The target is a DUF305 domain-containing protein from Geodermatophilaceae.

Target sequence: MAASVALSACSGGADPSSARSSTSVPAEATFNTADVTFAQSMIPHHEQAVEMADLVADRSTNPDVLDLAGRIQAAQGPEIDVLNGWLDSWGANNSDDTSGMAHSGMSGMMTEDDMSSLETASGVDFDRMWLQLMLEHHTGAVGMAQTEIADGEDPAAIALAQDIQSSQGAEITEMEQLLQSLSTQ

Starting nanobody, numbered sequentially along the chain: EVQLVESGGGLVQAGDSLRLSCTASGRTVSDFNVAWFRQAPGKEREFVSVIRVSFGSTDYADSVRGRFSISADSAKNTVYLQMNSLKPEDTAVYYCAVALIFLRGGYSDPDEYDHWGQGTQVTVSS

Predicted complex (target, then binder):
């Protein structure tokens, strides 16, 4: 049987995560609850990264920051589509499970105040703020990817998590170097 | 590598004020979250205050909220802790510390901080 899962809606309340786990994975499925959690959590995480990257063109003149933002948009936008496609094929209705996103307490996600601060900044001040926030944001994604690599079963989801760990790890190093270079200007 | 030097400690009476300074070299404080911690004899380091310098956002431990104020002067590469209405229980060695990011414990966890100053003694007599 293909990895089709009848995802029950997350109704909220004291037992939604337990009730959500009642959307059992079929016995012959090639994915597990860790794969579902990874996809559900990574989608809003990626969506925020794209939103952050969208702010750069009008606020920064630093060519390295502009280039990094473009790479983030190019990589993470298509990954959102892939993650949604998996949730659809697994029968894990992403519209009914916002508790997983909120419950995960995703490390590195920007607050509304952080986003407001970015939106009002420009130039070097924007670059420094953006790099600091995106650095935390990427570190959160690497953590989620490590959990999927350790606990997941779906080969495609594990492969994406490995790609995220490698590419965003490299971007973490790049952002640390960019931030330090601003300190010498 | 960033280095941190605290100053401004001393002996004062309850109700007095002090201003502590944390001056950085090697790197701008604007890159960091900068915090003050304190350690009384026989106790663990406890969080006092933090500033995210680029954003100007601040937070405080409940025990000092309303009495202490943290600020930054990026031109002097210095973070200040203004301590008003001092109490004997504020007696401690005060440390500044910096972190680029927080991973698991957030800003109140000393293990999240990468670099520390040597500390400055504050003694509040009753």
């Amino acid at each position: 049987m293909a990895a089709s899962v009848a995802l029950s809606a997350c109704s909220g309340g004291a037992d939604p995560s337990s009730a959500r786990s009642s959307t059992s994975v079929p016995a012959e499925a090639t994915f597990n609850t860790a794969d579902v959690t990874f996809a559900q959590s990574m989608i809003p995480h990626h969506e925020q990264a794209v939103e952050m990257a969208d702010l750069v063109a009008d606020r920064s003149t630093n060519p390295d920051v502009l280039d990094l933002a473009g790479r983030i948009q190019a990589a993470q936008g298509p990954e959102i589509d892939v993650l949604n496609g998996w949730l659809d094929s697994w029968g894990a209705n992403n519209s009914d499970d916002t508790s997983g996103m909120a419950h995960s307490g995703m490390s590195g996600m920007m607050t509304e105040d952080d986003m407001s601060s970015l939106e009002t900044a420009s130039g070097v001040d924007f670059d420094r703020m953006w790099l600091q926030l995106m650095l935390e944001h990427h570190t959160g994604a690497v953590g989620m990817a490590q959990t999927e690599i350790a606990d997941g079963e779906d080969p495609a989801a594990i492969a994406l998590a490995q790609d995220i760990q490698s590419s965003q790890g490299a971007e973490i190093t790049e952002m640390e170097q960019l931030l330090q270079s601003l300190s010498t200007q | 590598e960033v280095q941190l030097v605290e100053s401004g400690g001393g002996l004062v009476q309850a109700g007095d004020s002090l201003r502590l300074s944390c001056t950085a070299s090697g790197r701008t404080v604007s890159d960091f979250n900068v915090a003050w911690f304190r350690q009384a004899p026989g106790k663990e380091r406890e969080f006092v205050s933090v500033i995210r310098v680029s954003f100007g956002s601040t937070d405080y431990a409940d025990s000092v909220r309303g009495r202490f104020s943290i600020s930054a002067d990026s031109a002097k590469n210095t973070v200040y802790l203004q301590m008003n209405s001092l109490k004997p229980e504020d007696t401690a060695v005060y440390y500044c510390a910096v972190a680029l990011i927080f991973l698991r414990g957030g800003y109140s966890d000393p293990d999240e901080y990468d670099h520390w100053g040597q500390g400055t003694q504050v003694t509040v007599s009753s």

Every structure and outcome described here is computed, and none has been checked by experiment.

## Trial 1: Leu100→Ile and Arg104→Ser

Both swaps lie in the binder's CDR3 loop, where Leu100 only grazes the target's Leu179 and Arg104 has no lasting partner. Predicted affinity rises, and the variant becomes the working design.

Ile100 now packs against Leu179, while Ser104 remains unengaged. Elsewhere, the binder's Asp31 loses a backbone hydrogen bond to target Gln132. Isoleucine branches closer to the backbone than leucine and may fit this nonpolar spot better, although the effects of the two swaps cannot be separated.

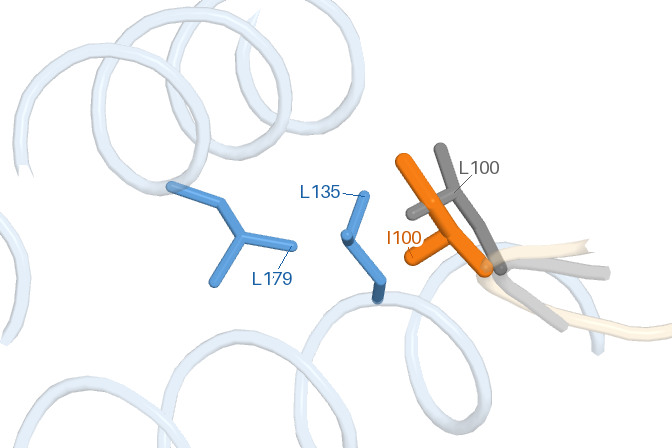
Leu100→Ile beside target Leu135 and Leu179, with the old side chain in gray, the new one in orange and target residues in blue. Each close-up shows one of several predicted models, with close polar atoms joined by dashes; only those that persist from model to model count as bonds in the text.

## Trial 2: Ile100→His

The new isoleucine, resting on target Leu179, gives way to a polar ring. Predicted affinity is lower, so Ile100 stays.

His100 makes no steady contact, and the binder shifts. Its Arg52 and Ser57 gain contacts around target Asp113, Asp114 and Leu133, but its Arg27 leaves Gln180 and its Ser30 leaves Arg128 and Gln132. A flat, polar imidazole is probably a poorer partner for leucine than an aliphatic side chain is.

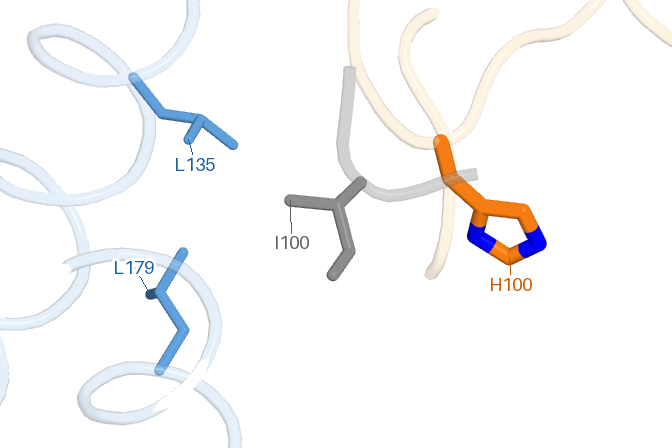
Ile100→His, with target Leu135 and Leu179.

## Trial 3: Arg52→Tyr

In CDR2, tyrosine replaces Arg52, which forms a salt bridge with target Glu136. Predicted affinity falls sharply, and the swap is dropped.

The variant has no reliably modelled position on the target. Tyrosine can donate a hydrogen bond but carries no positive charge, so the loss of the ion pair is a likely cause.

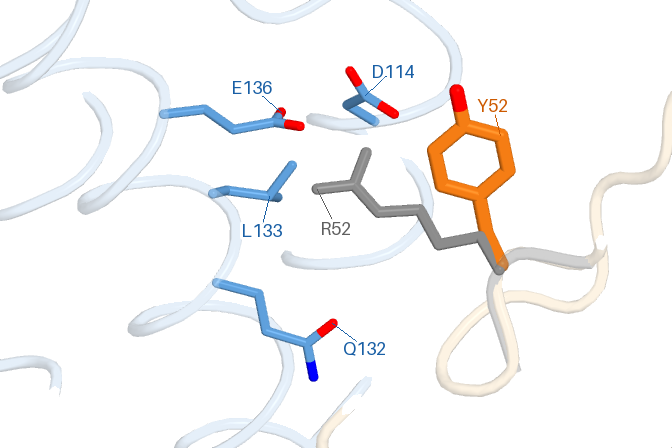
Arg52→Tyr laid onto the working design's pose, near target Asp114, Gln132, Leu133 and Glu136.

## Trial 4: Arg27→Gly and Arg52→Thr

Two binder arginines are replaced together: Arg27 in CDR1, which lies against target Gln180, and Arg52, the partner of Glu136. Predicted affinity is much lower, and the working design keeps both.

No convincing complex emerges. Threonine is too short and too neutral to reproduce the salt bridge, and glycine has no side chain to offer Gln180. Either loss could account for the result.

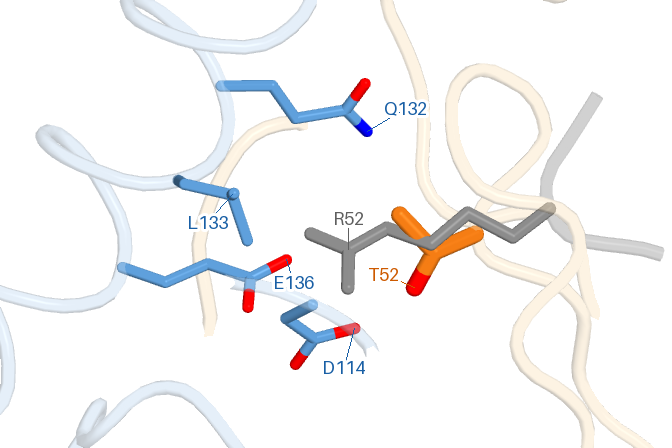
The Arg52→Thr swap, with target Asp114, Gln132, Leu133 and Glu136.

## Trial 5: Arg27→Leu and Ile100→Leu

Leucine replaces both Arg27, beside target Gln180, and Ile100, beside target Leu179. Predicted affinity falls steeply, and neither swap is kept.

The binder's placement is too uncertain for contacts to be read. Because the starting design docks with leucine at position 100, suspicion rests mainly on the loss of Arg27, though this pair cannot prove it.

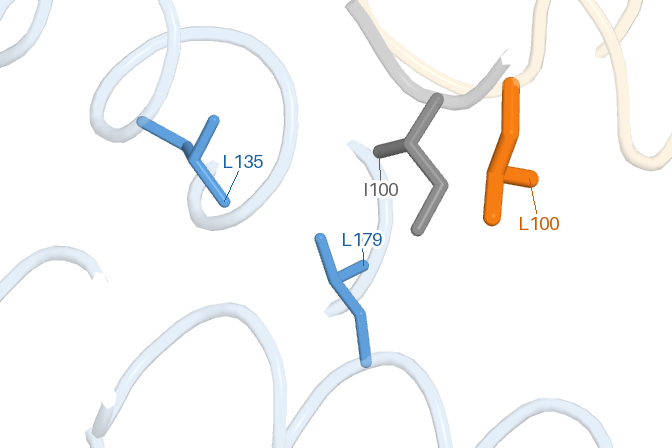
The Ile100→Leu swap next to target Leu135 and Leu179.

## Trial 6: Arg27→Tyr

Here Arg27 changes alone, so an aromatic ring takes the place of the long side chain that touches target Gln180. The result is a far lower predicted affinity, and arginine is retained.

The model finds no dependable binding pose. Position 27 evidently matters more than its modest packing would suggest. Arginine's reach and flexibility may contribute, but the contacts do not explain so large an effect.

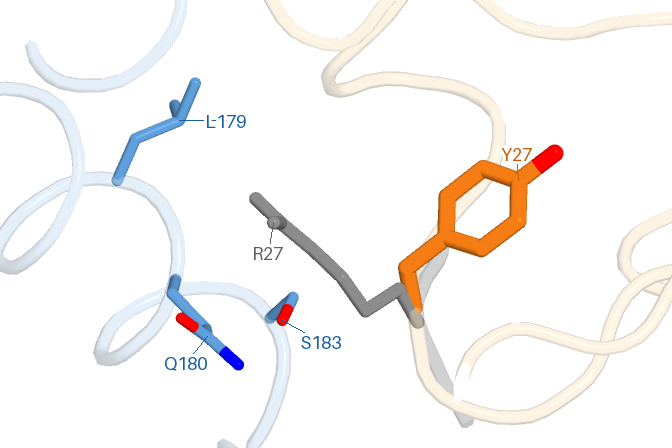
Arg27→Tyr superimposed on the working design's pose, with target Leu179, Gln180 and Ser183.

## Trial 7: Phe55→Ala and Leu103→Phe

Phe55 in CDR2 nestles against target Ser117, Met129 and Leu133, while Leu103 in CDR3 touches Thr139. With the first cut back to alanine and the second enlarged to phenylalanine, predicted affinity falls a long way. The working design stands.

The variant cannot be placed with confidence. A methyl group probably leaves bare the largely nonpolar patch that Phe55 covers, although crowding by the new ring at 103 may also play a part.

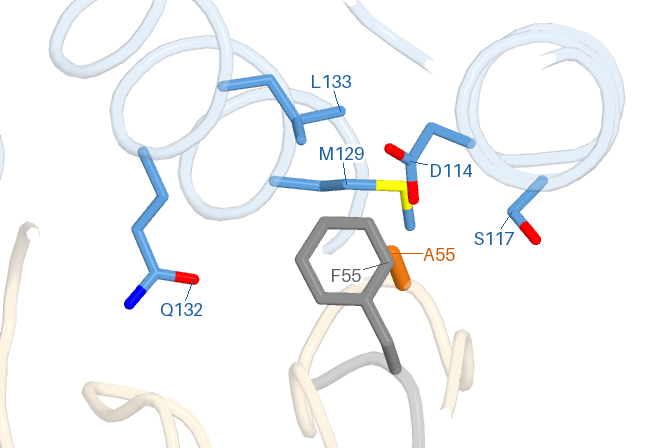
The Phe55→Ala swap among target Asp114, Ser117, Met129, Gln132 and Leu133.

## Trial 8: Arg27→Asp

This swap shortens the binder side chain that meets target Gln180 and reverses its charge. Predicted affinity falls, and the variant is set aside.

Asp27 has no stable partner, and the pose moves. The binder's Ser30 loses its hold on target Arg128 and Gln132, and its Asp31 loses a salt bridge to Arg128. New packing by its Arg52 and Ser57 does not appear to compensate. Aspartate costs less than tyrosine does here, so charge alone is unlikely to explain the preference for arginine.

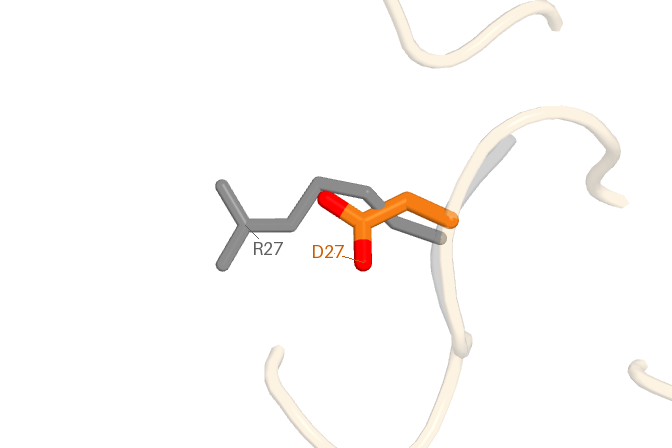
Arg27→Asp with the old binder laid onto the new pose, where no target residue is near enough to be drawn.

## Trial 9: Arg27→Leu and Arg52→Met

Nonpolar side chains replace the binder arginines that contact target Gln180 and Glu136, respectively. Predicted affinity is far lower, and both swaps are discarded.

No well-defined pose is found. Methionine preserves much of arginine's length and flexibility but cannot form an ion pair. That fits a need for charge at 52, though the change at 27 could be enough by itself.

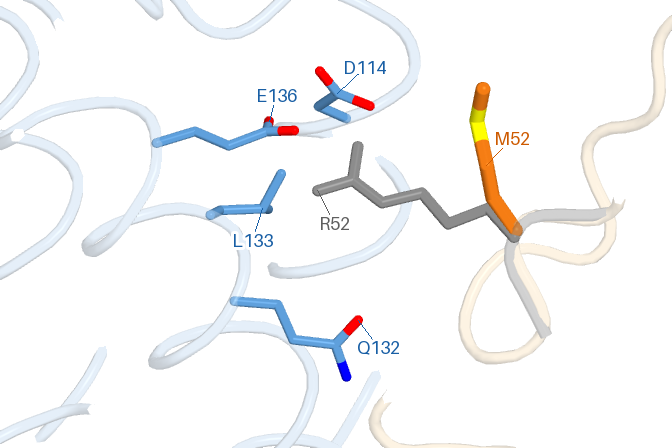
Arg52→Met laid onto the working design's pose, with target Asp114, Gln132, Leu133 and Glu136.

## Trial 10: Ser54→Lys

Ser54, a small CDR2 residue hydrogen-bonded to target Gln132, becomes a long, positively charged lysine. Predicted affinity is lower, so serine remains.

Lys54 finds no lasting contact. The binder shifts much as it does with His100, gaining contacts through Arg52 and Ser57 and losing them at Arg27 and Ser30. Lysine is probably too long to reproduce the close hydrogen bond, and nearby target Arg128 may repel it.

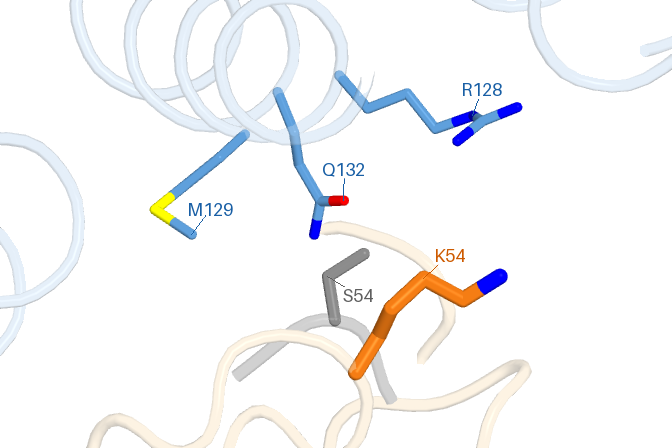
Ser54→Lys beside target Arg128, Met129 and Gln132.

## Trial 11: Asp31→Glu and Phe55→His

Asp31 in CDR1 pairs with target Arg128 and touches Leu179, while the binder's Phe55 covers Ser117, Met129 and Leu133. The swaps lengthen the acid and make the ring polar. Predicted affinity falls heavily, leaving the working design unchanged.

The modelled complex is too doubtful to interpret. Histidine plausibly suits Met129 and Leu133 less well than a hydrophobic ring does, but the share due to Glu31 is unknown.

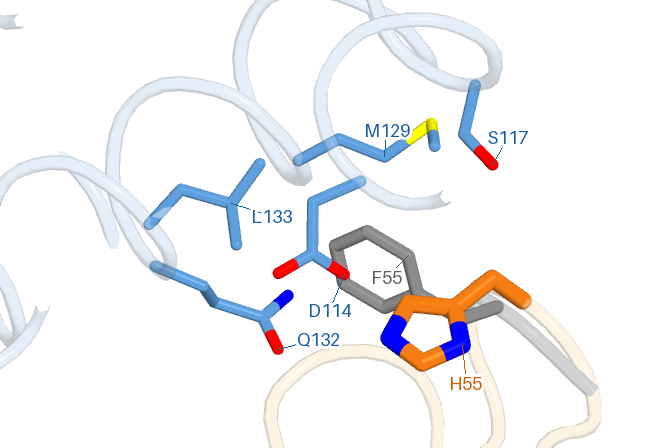
Phe55→His placed on the working design's pose, with target Asp114, Ser117, Met129, Gln132 and Leu133.

## Trial 12: Arg27→Thr

Threonine, short and branched, replaces the binder arginine lying against target Gln180. Predicted affinity is much lower, and the swap is not carried forward.

The binder takes up no trustworthy pose. Aromatic, acidic and small polar replacements have now each lowered predicted affinity on their own, which suggests something particular to arginine, perhaps a long flexible stem with a polar tip.

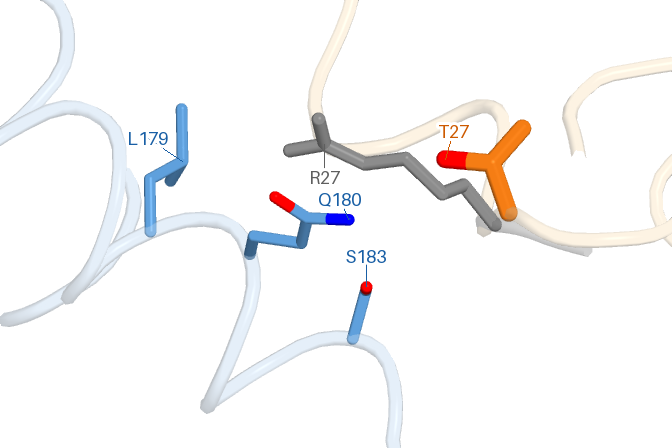
Arg27→Thr laid onto the working design's pose, near target Leu179, Gln180 and Ser183.

## Trial 13: Arg27→Gln and Asp31→Arg

Within CDR1, Arg27 beside target Gln180 becomes neutral, and Asp31, which contacts target Arg128 and Leu179, becomes positive. A large fall in predicted affinity follows, and both original residues stay.

No credible docking arrangement is obtained. Arg31 would face a like charge in Arg128, so repulsion is possible. Position 27 is sensitive enough, however, that the trial says little about position 31 alone.

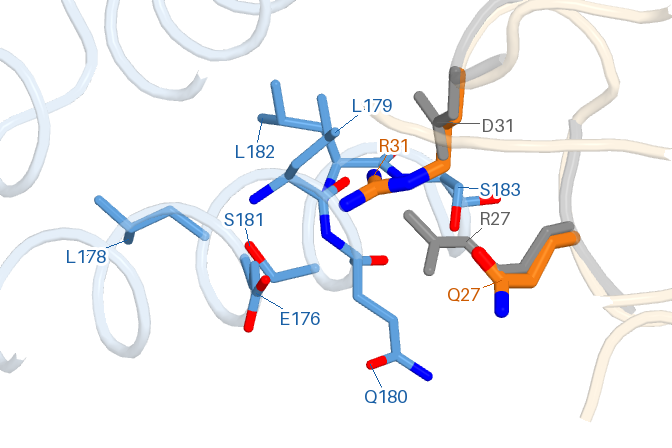
Arg27→Gln and Asp31→Arg laid onto the working design's pose, with target residues including Glu176, Leu179, Gln180 and Ser183.

## Trial 14: Ser30→Leu

Leucine replaces Ser30, a CDR1 residue that leans on target Arg128 and makes a backbone hydrogen bond to Gln132. Predicted affinity is higher, and Leu30 joins the working design.

Both interactions persist. A bond made through the backbone can survive a change of side chain, and leucine may bury more of the aliphatic stem of Arg128. The partners are unchanged, so the contacts alone do not establish the reason.

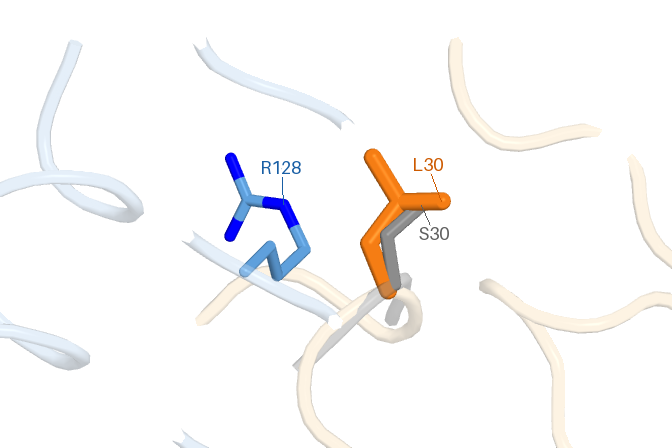
Ser30→Leu next to target Arg128.

## Trial 15: Phe55→Gly

This swap removes the whole binder side chain that sits on target Ser117, Met129 and Leu133. Predicted affinity falls sharply, and Phe55 is kept.

The model no longer settles on a pose. With no second swap involved, the loss belongs to position 55. Missing hydrophobic packing is the likeliest cause, consistent with the alanine and histidine variants, and glycine may also loosen the loop.

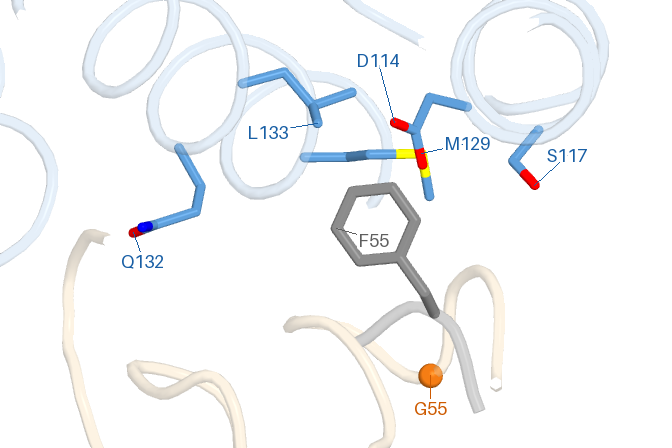
Phe55→Gly, with target Asp114, Ser117, Met129, Gln132 and Leu133.

## Trial 16: Asp31→Ile

In the working design, Asp31 forms a salt bridge with target Arg128, touches Leu179 and hydrogen-bonds to Ser183. Nonpolar isoleucine takes its place. Predicted affinity rises, and this variant becomes the working design.

The binder shifts, and Ile31 packs against target Leu135 and Glu176. The binder's Arg27 exchanges Gln180 for a salt bridge with Glu176, its Thr28 settles against Glu176 and Gln180, and its Leu30 leaves Arg128 and Gln132. Surface salt bridges compete with water and are often worth less than they appear. Here nonpolar burial and a different ion pair seem to outweigh what is lost.

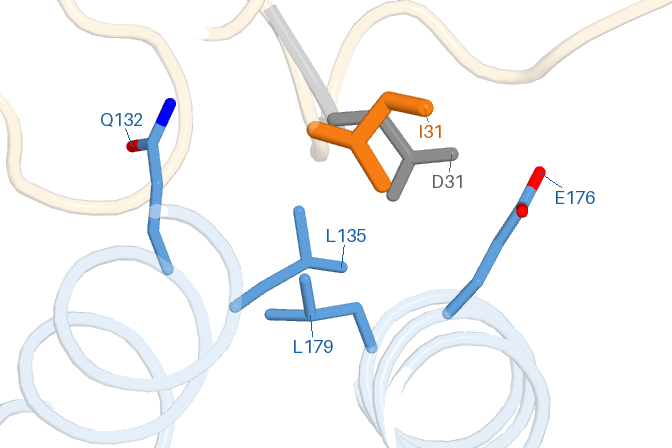
Asp31→Ile with the old binder laid onto the new pose, near target Gln132, Leu135, Glu176 and Leu179.

## Trial 17: Asn33→Asp

Asn33 in CDR1 only brushes target Gln132 and Glu136. Aspartate keeps its shape and adds a negative charge. Predicted affinity is far lower, so asparagine stays.

The variant yields no reliable complex. A carboxylate here probably repels Glu136 and may disturb that residue's pairing with the binder's Arg52.

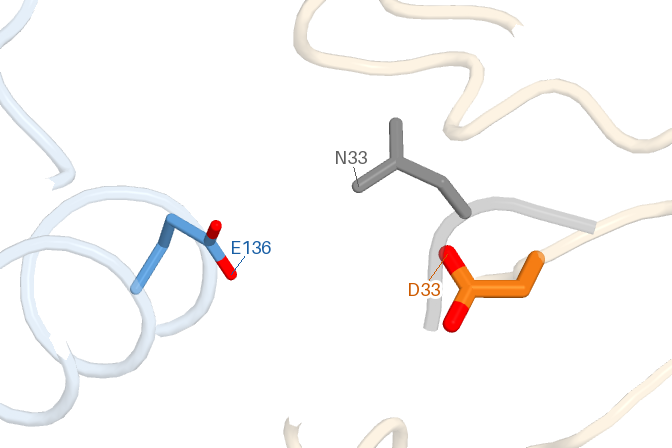
Asn33→Asp beside target Glu136.

## What the target wants

The best design is the one from trial 16, carrying Ser30→Leu, Asp31→Ile, Leu100→Ile and Arg104→Ser. Its predicted affinity is far higher than that of the starting nanobody, and its interface is modelled with confidence.

Final sequence: EVQLVESGGGLVQAGDSLRLSCTASGRTVLIFNVAWFRQAPGKEREFVSVIRVSFGSTDYADSVRGRFSISADSAKNTVYLQMNSLKPEDTAVYYCAVAIIFLSGGYSDPDEYDHWGQGTQVTVSS

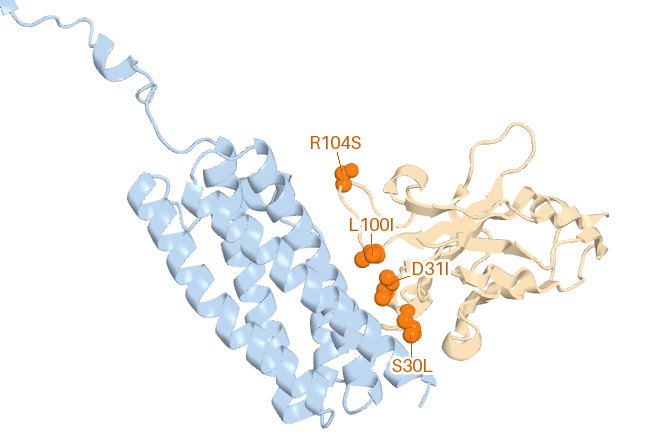
The final complex, with the target in pale blue, the binder in pale orange and the side chains that differ from the start as orange spheres.

The predictions favor a binder that covers the nonpolar patches on the target's helices and meets the neighboring acids with arginine. In CDR2, this means Arg52 bridging target Asp114 and Glu136, a hydrophobic ring at 55 over Met129 and Leu133, and a small residue such as serine at 54 beside Gln132. That glutamine also takes part in backbone hydrogen bonds with binder residues 32, 54 and 55.

In CDR1, they favor arginine at 27, which ends up paired with target Glu176, and aliphatic side chains at 30 and 31 against Leu179 and Leu135. In CDR3, isoleucine is favored at 100, where in the final pose it lies with Ile101 against target Glu136 and Thr139.

The predictions argue against replacing Arg27 or Arg52, removing the ring at 55, or introducing histidine at 100, lysine at 54 or aspartate at 33. They also distinguish among salt bridges: the one made by Asp31 can be traded for nonpolar packing, whereas every tested variant without Arg52 has a far lower predicted affinity.